Side-chain swaps in a minibinder against a Desulfovibrio NlpC/P60 protein

The target is an NlpC/P60 family protein from Desulfovibrio: MMDLDQYVGLPWKLGGRDSRGLDCFGLVRLVLAEQAGILLPDWLDDPDALARSVSDRCRAFERHRPDMDFFLPVPPFRQQVLDIAAFFRGGVMWHMGILVEYPDIILHIEDTTGSQRESLSRRPDLRAQLGGFYRARCR

The starting binder is: MRSEAERERVKKVLRPIFRAANEALRDGDEERARRKQAQLEDRYATGDADMKRIVLEVAEEFAQ

In silico complex, binder last:
């Protein structure tokens, strides 16, 4: 009964946490809250989470990654709808999206385009940085 | 479309990669798991429709 198309076409906003503007984490957080009832912290008190540079946001993601012990790594090609696609640069997570169609169609948001569905097969730049999928635990 | 013999040869290449990925995840070896994930993702993404189906078939073997 999930309607994931409602999350397509939403605008980018650094530090955004609702449908009027989202960053990559904000989009994942919103979808998990509304579709699965999984509530993630918003991390808006971390100044690096609001940084414009990718490097600074990477530091914020890595600082909070241990707090994401609700996320379990998913074996290759066992990902399911609502699993989190995680993208790494130099071993550090810098971007994320959420699976909307198995095996590789994700919903994610970028500054220049807003939120959209994308096939990882058609984005070799993103696919080269994919570290895997993670499943949020239902609580 | 590949013959049964050709499909089995492809699966024999894929199974060790899936096995190594699952072992790396079990062992907490994140770097190795990411490397094996990348190998499988690349074979899926660059493969034709038949190869993509084979990758998913082998993935199902490891779901059990």
């Amino acid at each position: 009964m999930m309607d994931l198309d409602q999350y397509v076409g939403l605008p980018w906003k650094l530090g955004g946490r609702d449908s009027r503007g989202l960053d990559c984490f904000g989009l994942v957080r919103l979808v998990l809250a509304e579709q699965a009832g999984i509530l993630l912290p918003d991390w808006l008190d971390d100044p690096d989470a609001l940084a414009r540079s990718v490097s600074d946001r990477c530091r914020a993601f890595e600082r909070h990654r241990p707090d994401m012990d609700f996320f379990l790594p998913v074996p290759p090609f066992r990902q399911q709808v609502l699993d989190i696609a995680a993208f790494f640069r130099g071993g550090v997570m810098w971007h994320m999206g959420i699976l909307v169609e198995y095996p590789d169609i994700i919903l994610h948001i970028e500054d220049t385009t807003g939120s959209q569905r994308e096939s990882l097969s058609r984005r070799p730049d993103l696919r080269a940085q994919l570290g895997g999928f993670y499943r949020a635990r239902c609580r | 479309m590949r013959s049964e013999a050709e499909r089995e040869r492809v699966k024999k290449v894929l199974r060790p990669i899936f096995r190594a990925a699952n072992e790396a995840l079990r062992d907490g070896d994140e770097e190795r798991a990411r490397r094996k994930q990348a190998q499988l993702e690349d074979r899926y993404a660059t493969g034709d429709a038949d190869m993509k189906r084979i990758v998913l078939e082998v993935a199902e073997e490891f779901a059990q």

All structures and binding changes here are computed predictions, and none has been confirmed by measurement.

In binder helix 2, Asp42 forms a salt bridge with target Arg127, and Tyr44 lies against target Phe77 and Pro103. Should D42W with Y44I be avoided? Yes, predicted binding drops sharply, and the starting design remains the parent. The variant cannot be placed reliably on the target. Losing the charge pair, the tyrosine ring or both could be responsible.

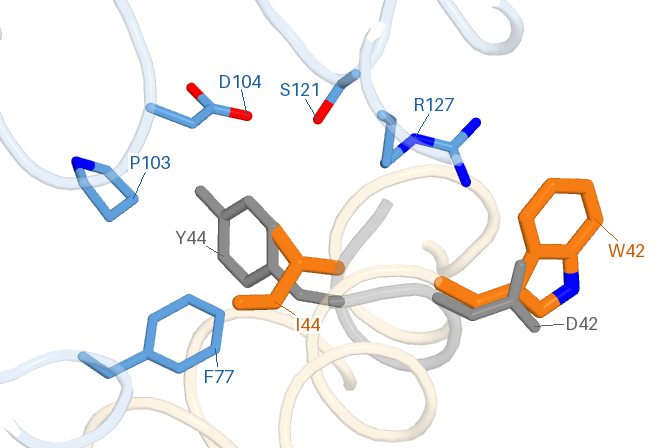
D42W and Y44I overlaid on the parent's pose near target Phe77, Pro103 and Arg127, with old side chains gray, new ones orange and target residues blue. Each close-up shows one of several predicted models, with close polar atoms joined by dashes; the text goes by what most predictions agree on, which may be fewer bonds.

Binder Glu41 in helix 2 touches target Phe77, Arg127 and Leu130, while Phe62 in helix 3 grazes target Arg78. If E41K and F62Y went in, would the complex be more or less stable? Less stable, by prediction, so the parent stays. Lys41 loses Arg127, Tyr62 makes no lasting contact, and binder Leu40 leaves Phe77, although binder Glu60 gains a salt bridge to Arg78. Repulsion between lysine and arginine may contribute.

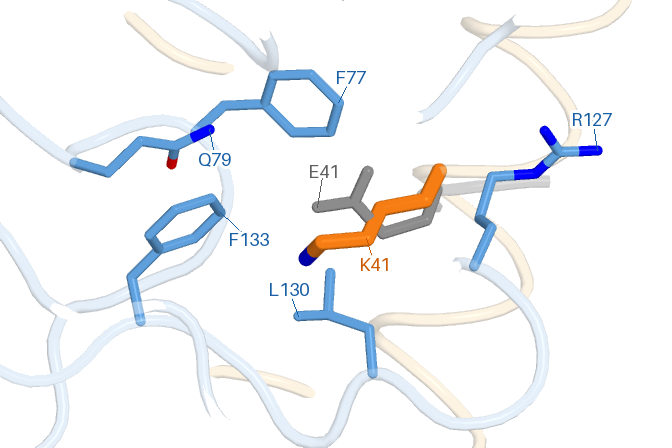
E41K beside target Phe77, Arg127 and Leu130.

Binder Ala45 in helix 2 meets target Ser121 and Arg127, the partner of binder Asp42. Does the design with D42M and A45I weaken or strengthen the association? It is predicted to weaken it and is dropped. Ile45 keeps alanine's contacts, but Met42 finds no partner. The lost salt bridge is a plausible cause, even though binder Glu41 now pairs with Arg127.

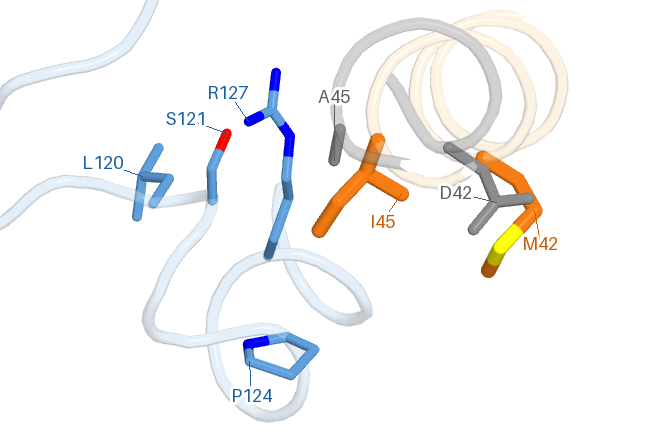
D42M and A45I near target Ser121 and Arg127.

Binder Ala49 in helix 3 has no consistent contact with the target. Should A49P be avoided? Not necessarily; it is computed to be about neutral, and the parent stays. Pro49 also lies outside the interface, where its rigid ring seems tolerated.

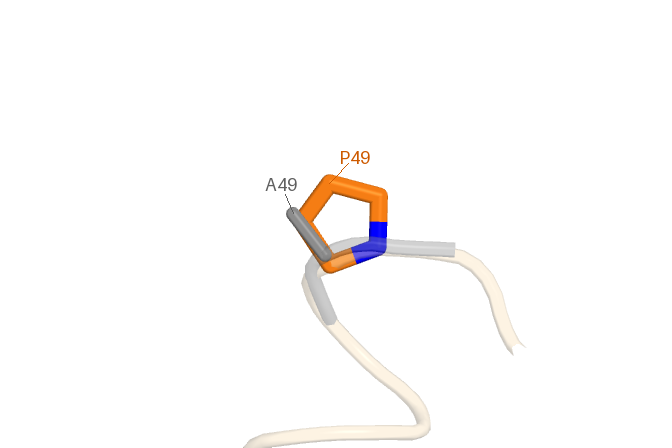
A49P, with no target residue close enough to draw.

Binder Ala38 in helix 2 also lacks a regular partner. With A38K, would the complex be more or less stable? More stable in the prediction, and this design becomes the parent. Lys38 only brushes target Arg127 and Ala128. Elsewhere, binder Glu60 gains a salt bridge to target Arg78, while contacts with target Gly132 and Leu130 loosen. The benefit may be indirect, since the lysine's own contacts hardly explain it.

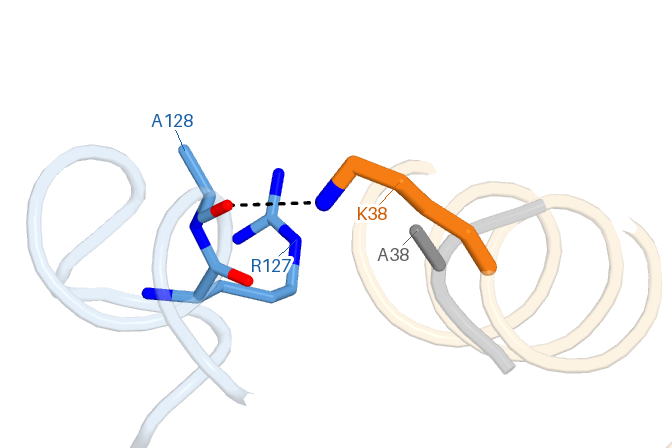
A38K beside target Arg127 and Ala128.

Binder Arg34 in helix 2 rests on target Gly131, and Ala59 in helix 3 on target Phe77. Do R34Q and A59V weaken or strengthen the association? They weaken the modelled association and are not kept. Gln34 touches target Phe88 and Gly131, and Val59 still meets Phe77, but binder Leu56 loses that ring and binder Ala63 loses target Arg78. The bulkier valine may nudge helix 3 away, though neither swap is tested alone.

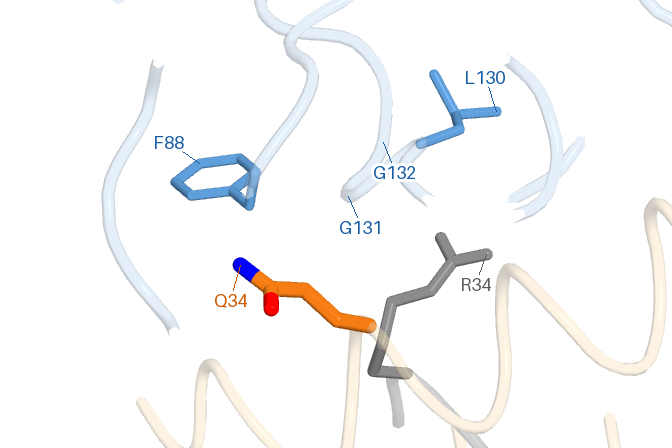
R34Q near target Phe88 and Gly131.

Binder Leu56 in helix 3 contacts target Phe77, Tyr102 and Pro103. Should L56I be avoided? Not necessarily; expected binding is about the same, and the parent stays. Ile56 retains only Tyr102, and binder Glu60 loses its salt bridge, suggesting that leucine's wider reach is dispensable.

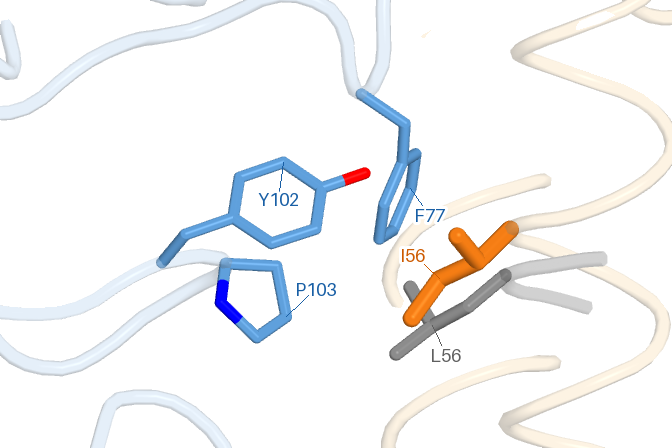
L56I with target Phe77, Tyr102 and Pro103.

Binder Ala59 sits against target Phe77. If A59L went in alone, would the complex be more or less stable? It is predicted to be far less stable, and alanine stays. No dependable bound arrangement emerges. Together with the valine design, this suggests room for little more than a methyl group.

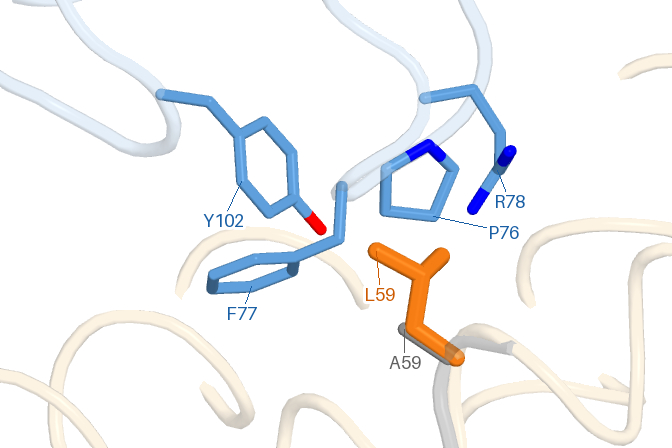
A59L overlaid on the parent's pose near target Pro76, Phe77 and Arg78.

Along binder helix 2, Gln37 touches target Pro76, Glu41 skims target Phe77, Arg127 and Leu130, and Tyr44 meets target Phe77 and Pro103. Does combining Q37N, E41D and Y44A weaken or strengthen the association? It greatly weakens it in the prediction, and the design is discarded. Its position on the target is uncertain. Every side chain is shortened, and losing Tyr44 is again a suspect, though an unisolated one.

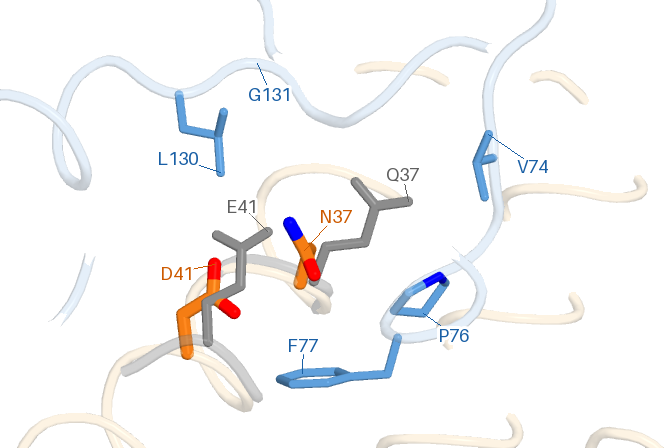
Q37N and E41D overlaid on the parent's pose near target Pro76, Phe77 and Leu130.

Binder Leu25 in helix 1 touches target Pro75; in helix 3, Lys52 grazes target Ser121 and Ala59 meets target Phe77. Should the combination of L25I, K52P and A59L be avoided? Yes, computed binding falls steeply, and the parent stays. The new contacts cannot be read reliably. A59L alone does similar damage, and proline may also distort the helix.

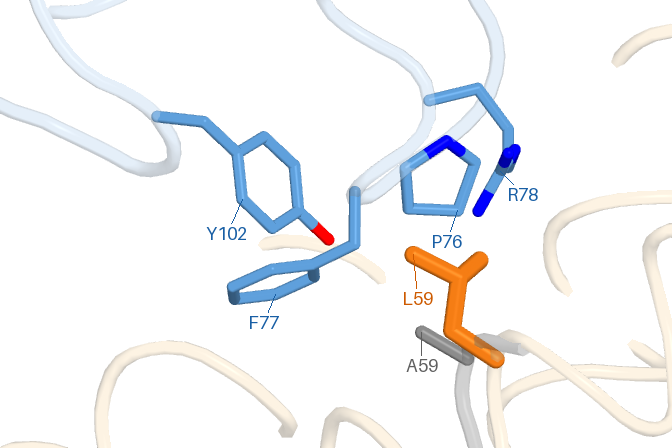
A59L from this design, overlaid on the parent's pose near target Phe77 and Tyr102.

Binder Glu41 lightly touches target Phe77, Arg127 and Leu130, while its helix 2 neighbour Arg43 has no regular partner. With E41N and R43I, would the complex be more or less stable? More stable, by prediction, and both swaps join the parent. Asn41 settles against Arg127, Ile43 stays off the target, and binder Lys38 meets target Ala128, though binder Leu40 loses Phe77. A compact, neutral residue may suit position 41 better than the charged ones tried, but R43I could also contribute.

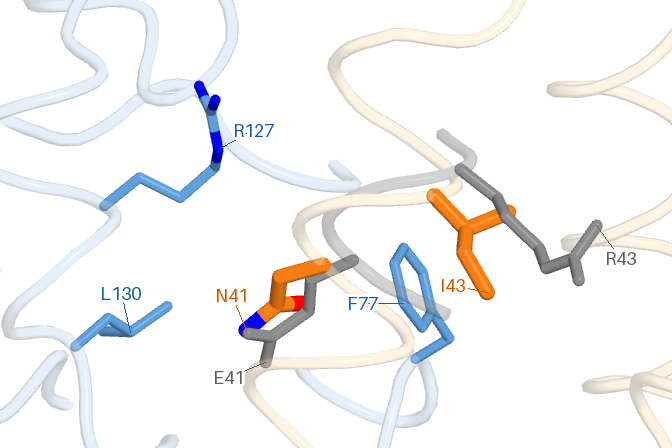
E41N and R43I with target Phe77, Arg127 and Leu130.

In binder helix 2, Gln37 and Leu40 lie against target Pro76, and Ala45 against target Ser121 and Arg127. Do Q37F, L40F and A45T weaken or strengthen the association? They are expected to weaken it severely and are dropped. No trustworthy complex emerges, perhaps because the added rings crowd Pro76; threonine is also less comfortable than alanine in a helix.

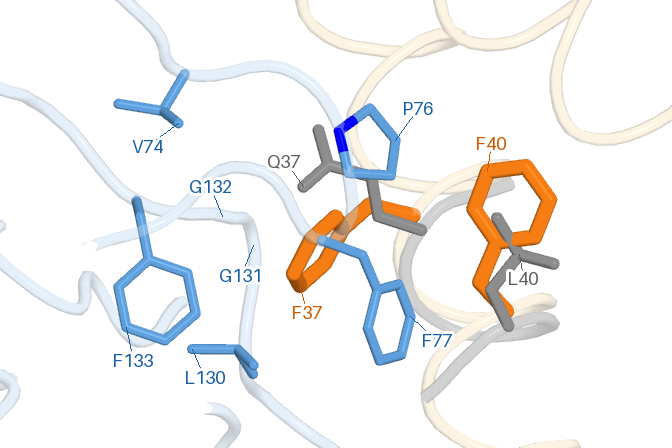
Q37F and L40F overlaid on the parent's pose near target Pro76 and Phe77.

Binder Val55 in helix 3 leans on target Phe77. Should V55A be avoided? Yes, predicted binding drops, so valine stays. Ala55 no longer holds contact with the target, and the lost hydrophobic packing probably explains the decline.

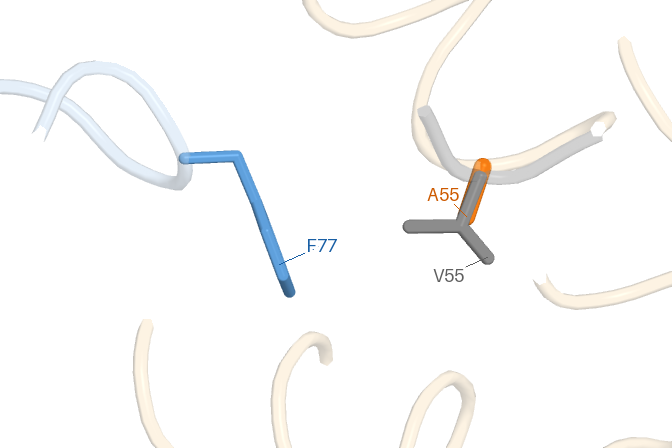
V55A beside target Phe77.

Binder Gln39 in helix 2 has no regular partner, Val55 touches target Phe77, and Leu56 touches target Phe77 and Tyr102. If Q39E, V55I and L56E went in, would the complex be more or less stable? More stable as modelled, making this the new parent. Glu56 lies against Tyr102 and hydrogen-bonds to it, Ile55 keeps Phe77, and Glu39 stays clear. Binder Asn41 and Asp42 lose target Arg127, and binder Ala45 loses target Ser121. The hydrogen bond and larger hydrophobic residue may outweigh these losses, but no single swap can be credited.

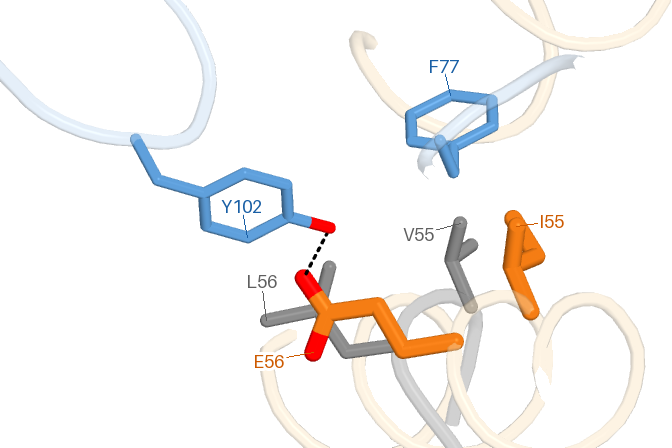
V55I and L56E beside target Phe77 and Tyr102.

Binder Ala5 and Glu23 in helix 1 make no lasting target contact. Do A5E and E23R weaken or strengthen the association? They weaken the computed association and are not kept. Neither new residue engages the target, and binder Asp42 regains its salt bridge to target Arg127, so the contacts do not explain the decline.

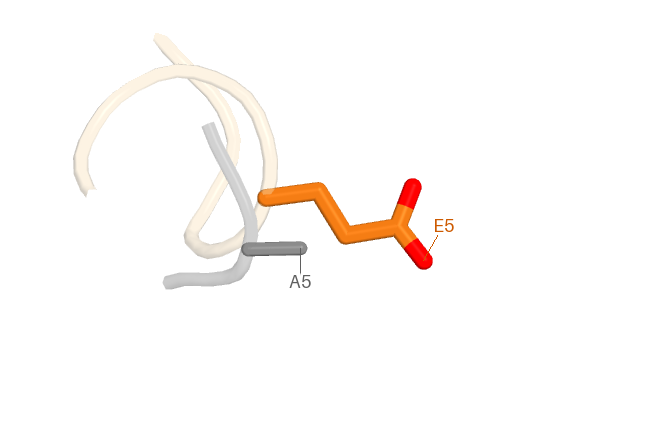
A5E, with no target residue near enough to show.

Binder Ala49 and Phe62 in helix 3 both lie outside the parent's interface. Should A49P with F62L be avoided? Not necessarily; the pair is predicted to be about neutral, and the parent stays. Binder Gln37 gains target Gly132, while binder Glu60 loses its bridge to target Arg78. Neither new side chain engages the target, which may be why little changes.

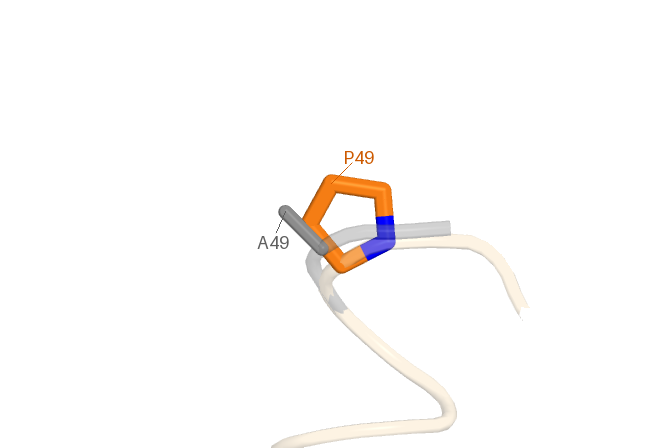
A49P in this design, with no target residue in drawing range.

The best design carries A38K, Q39E, E41N, R43I, V55I and L56E, and is predicted to bind far better than the start, with a confidently modelled interface: MRSEAERERVKKVLRPIFRAANEALRDGDEERARRKQKELNDIYATGDADMKRIIEEVAEEFAQ

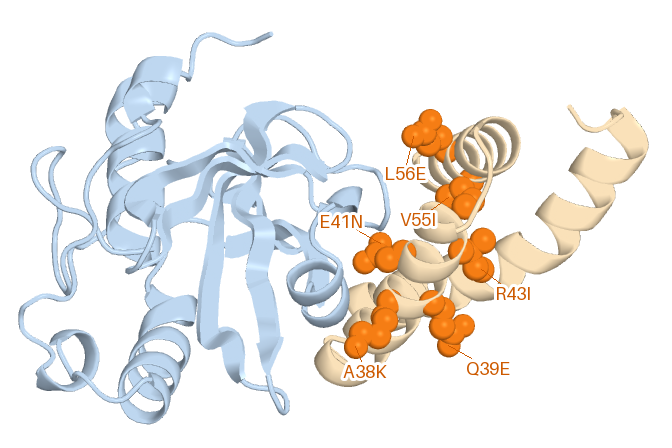
The final complex, with the target pale blue, the binder pale orange and side chains that differ from the start as orange spheres.

The predictions favor a binder fitted closely around the target's Pro76 and Phe77 loop. Binder Phe18, Ala21, Gln37 and Leu40 surround the proline, while aromatic Tyr44 and a branched hydrophobic residue at 55 cover the phenylalanine. Further out, binder Leu25 meets target Pro73 and Pro75, binder Arg34 meets target Phe88 and Gly131, and binder Glu30 and Glu60 pair with target Arg65 and Arg78.

On the binder, the predictions also favor lysine at 38 and, within combined swaps, neutral asparagine at 41 and a glutamate at 56 that hydrogen-bonds to target Tyr102. They argue most directly against enlarging Ala59 or shrinking position 55. Less certainly, because the swaps come in groups, they disfavor removing Tyr44, replacing Asp42 with a hydrophobic residue, placing lysine at 41, or adding aromatic bulk at 37 and 40.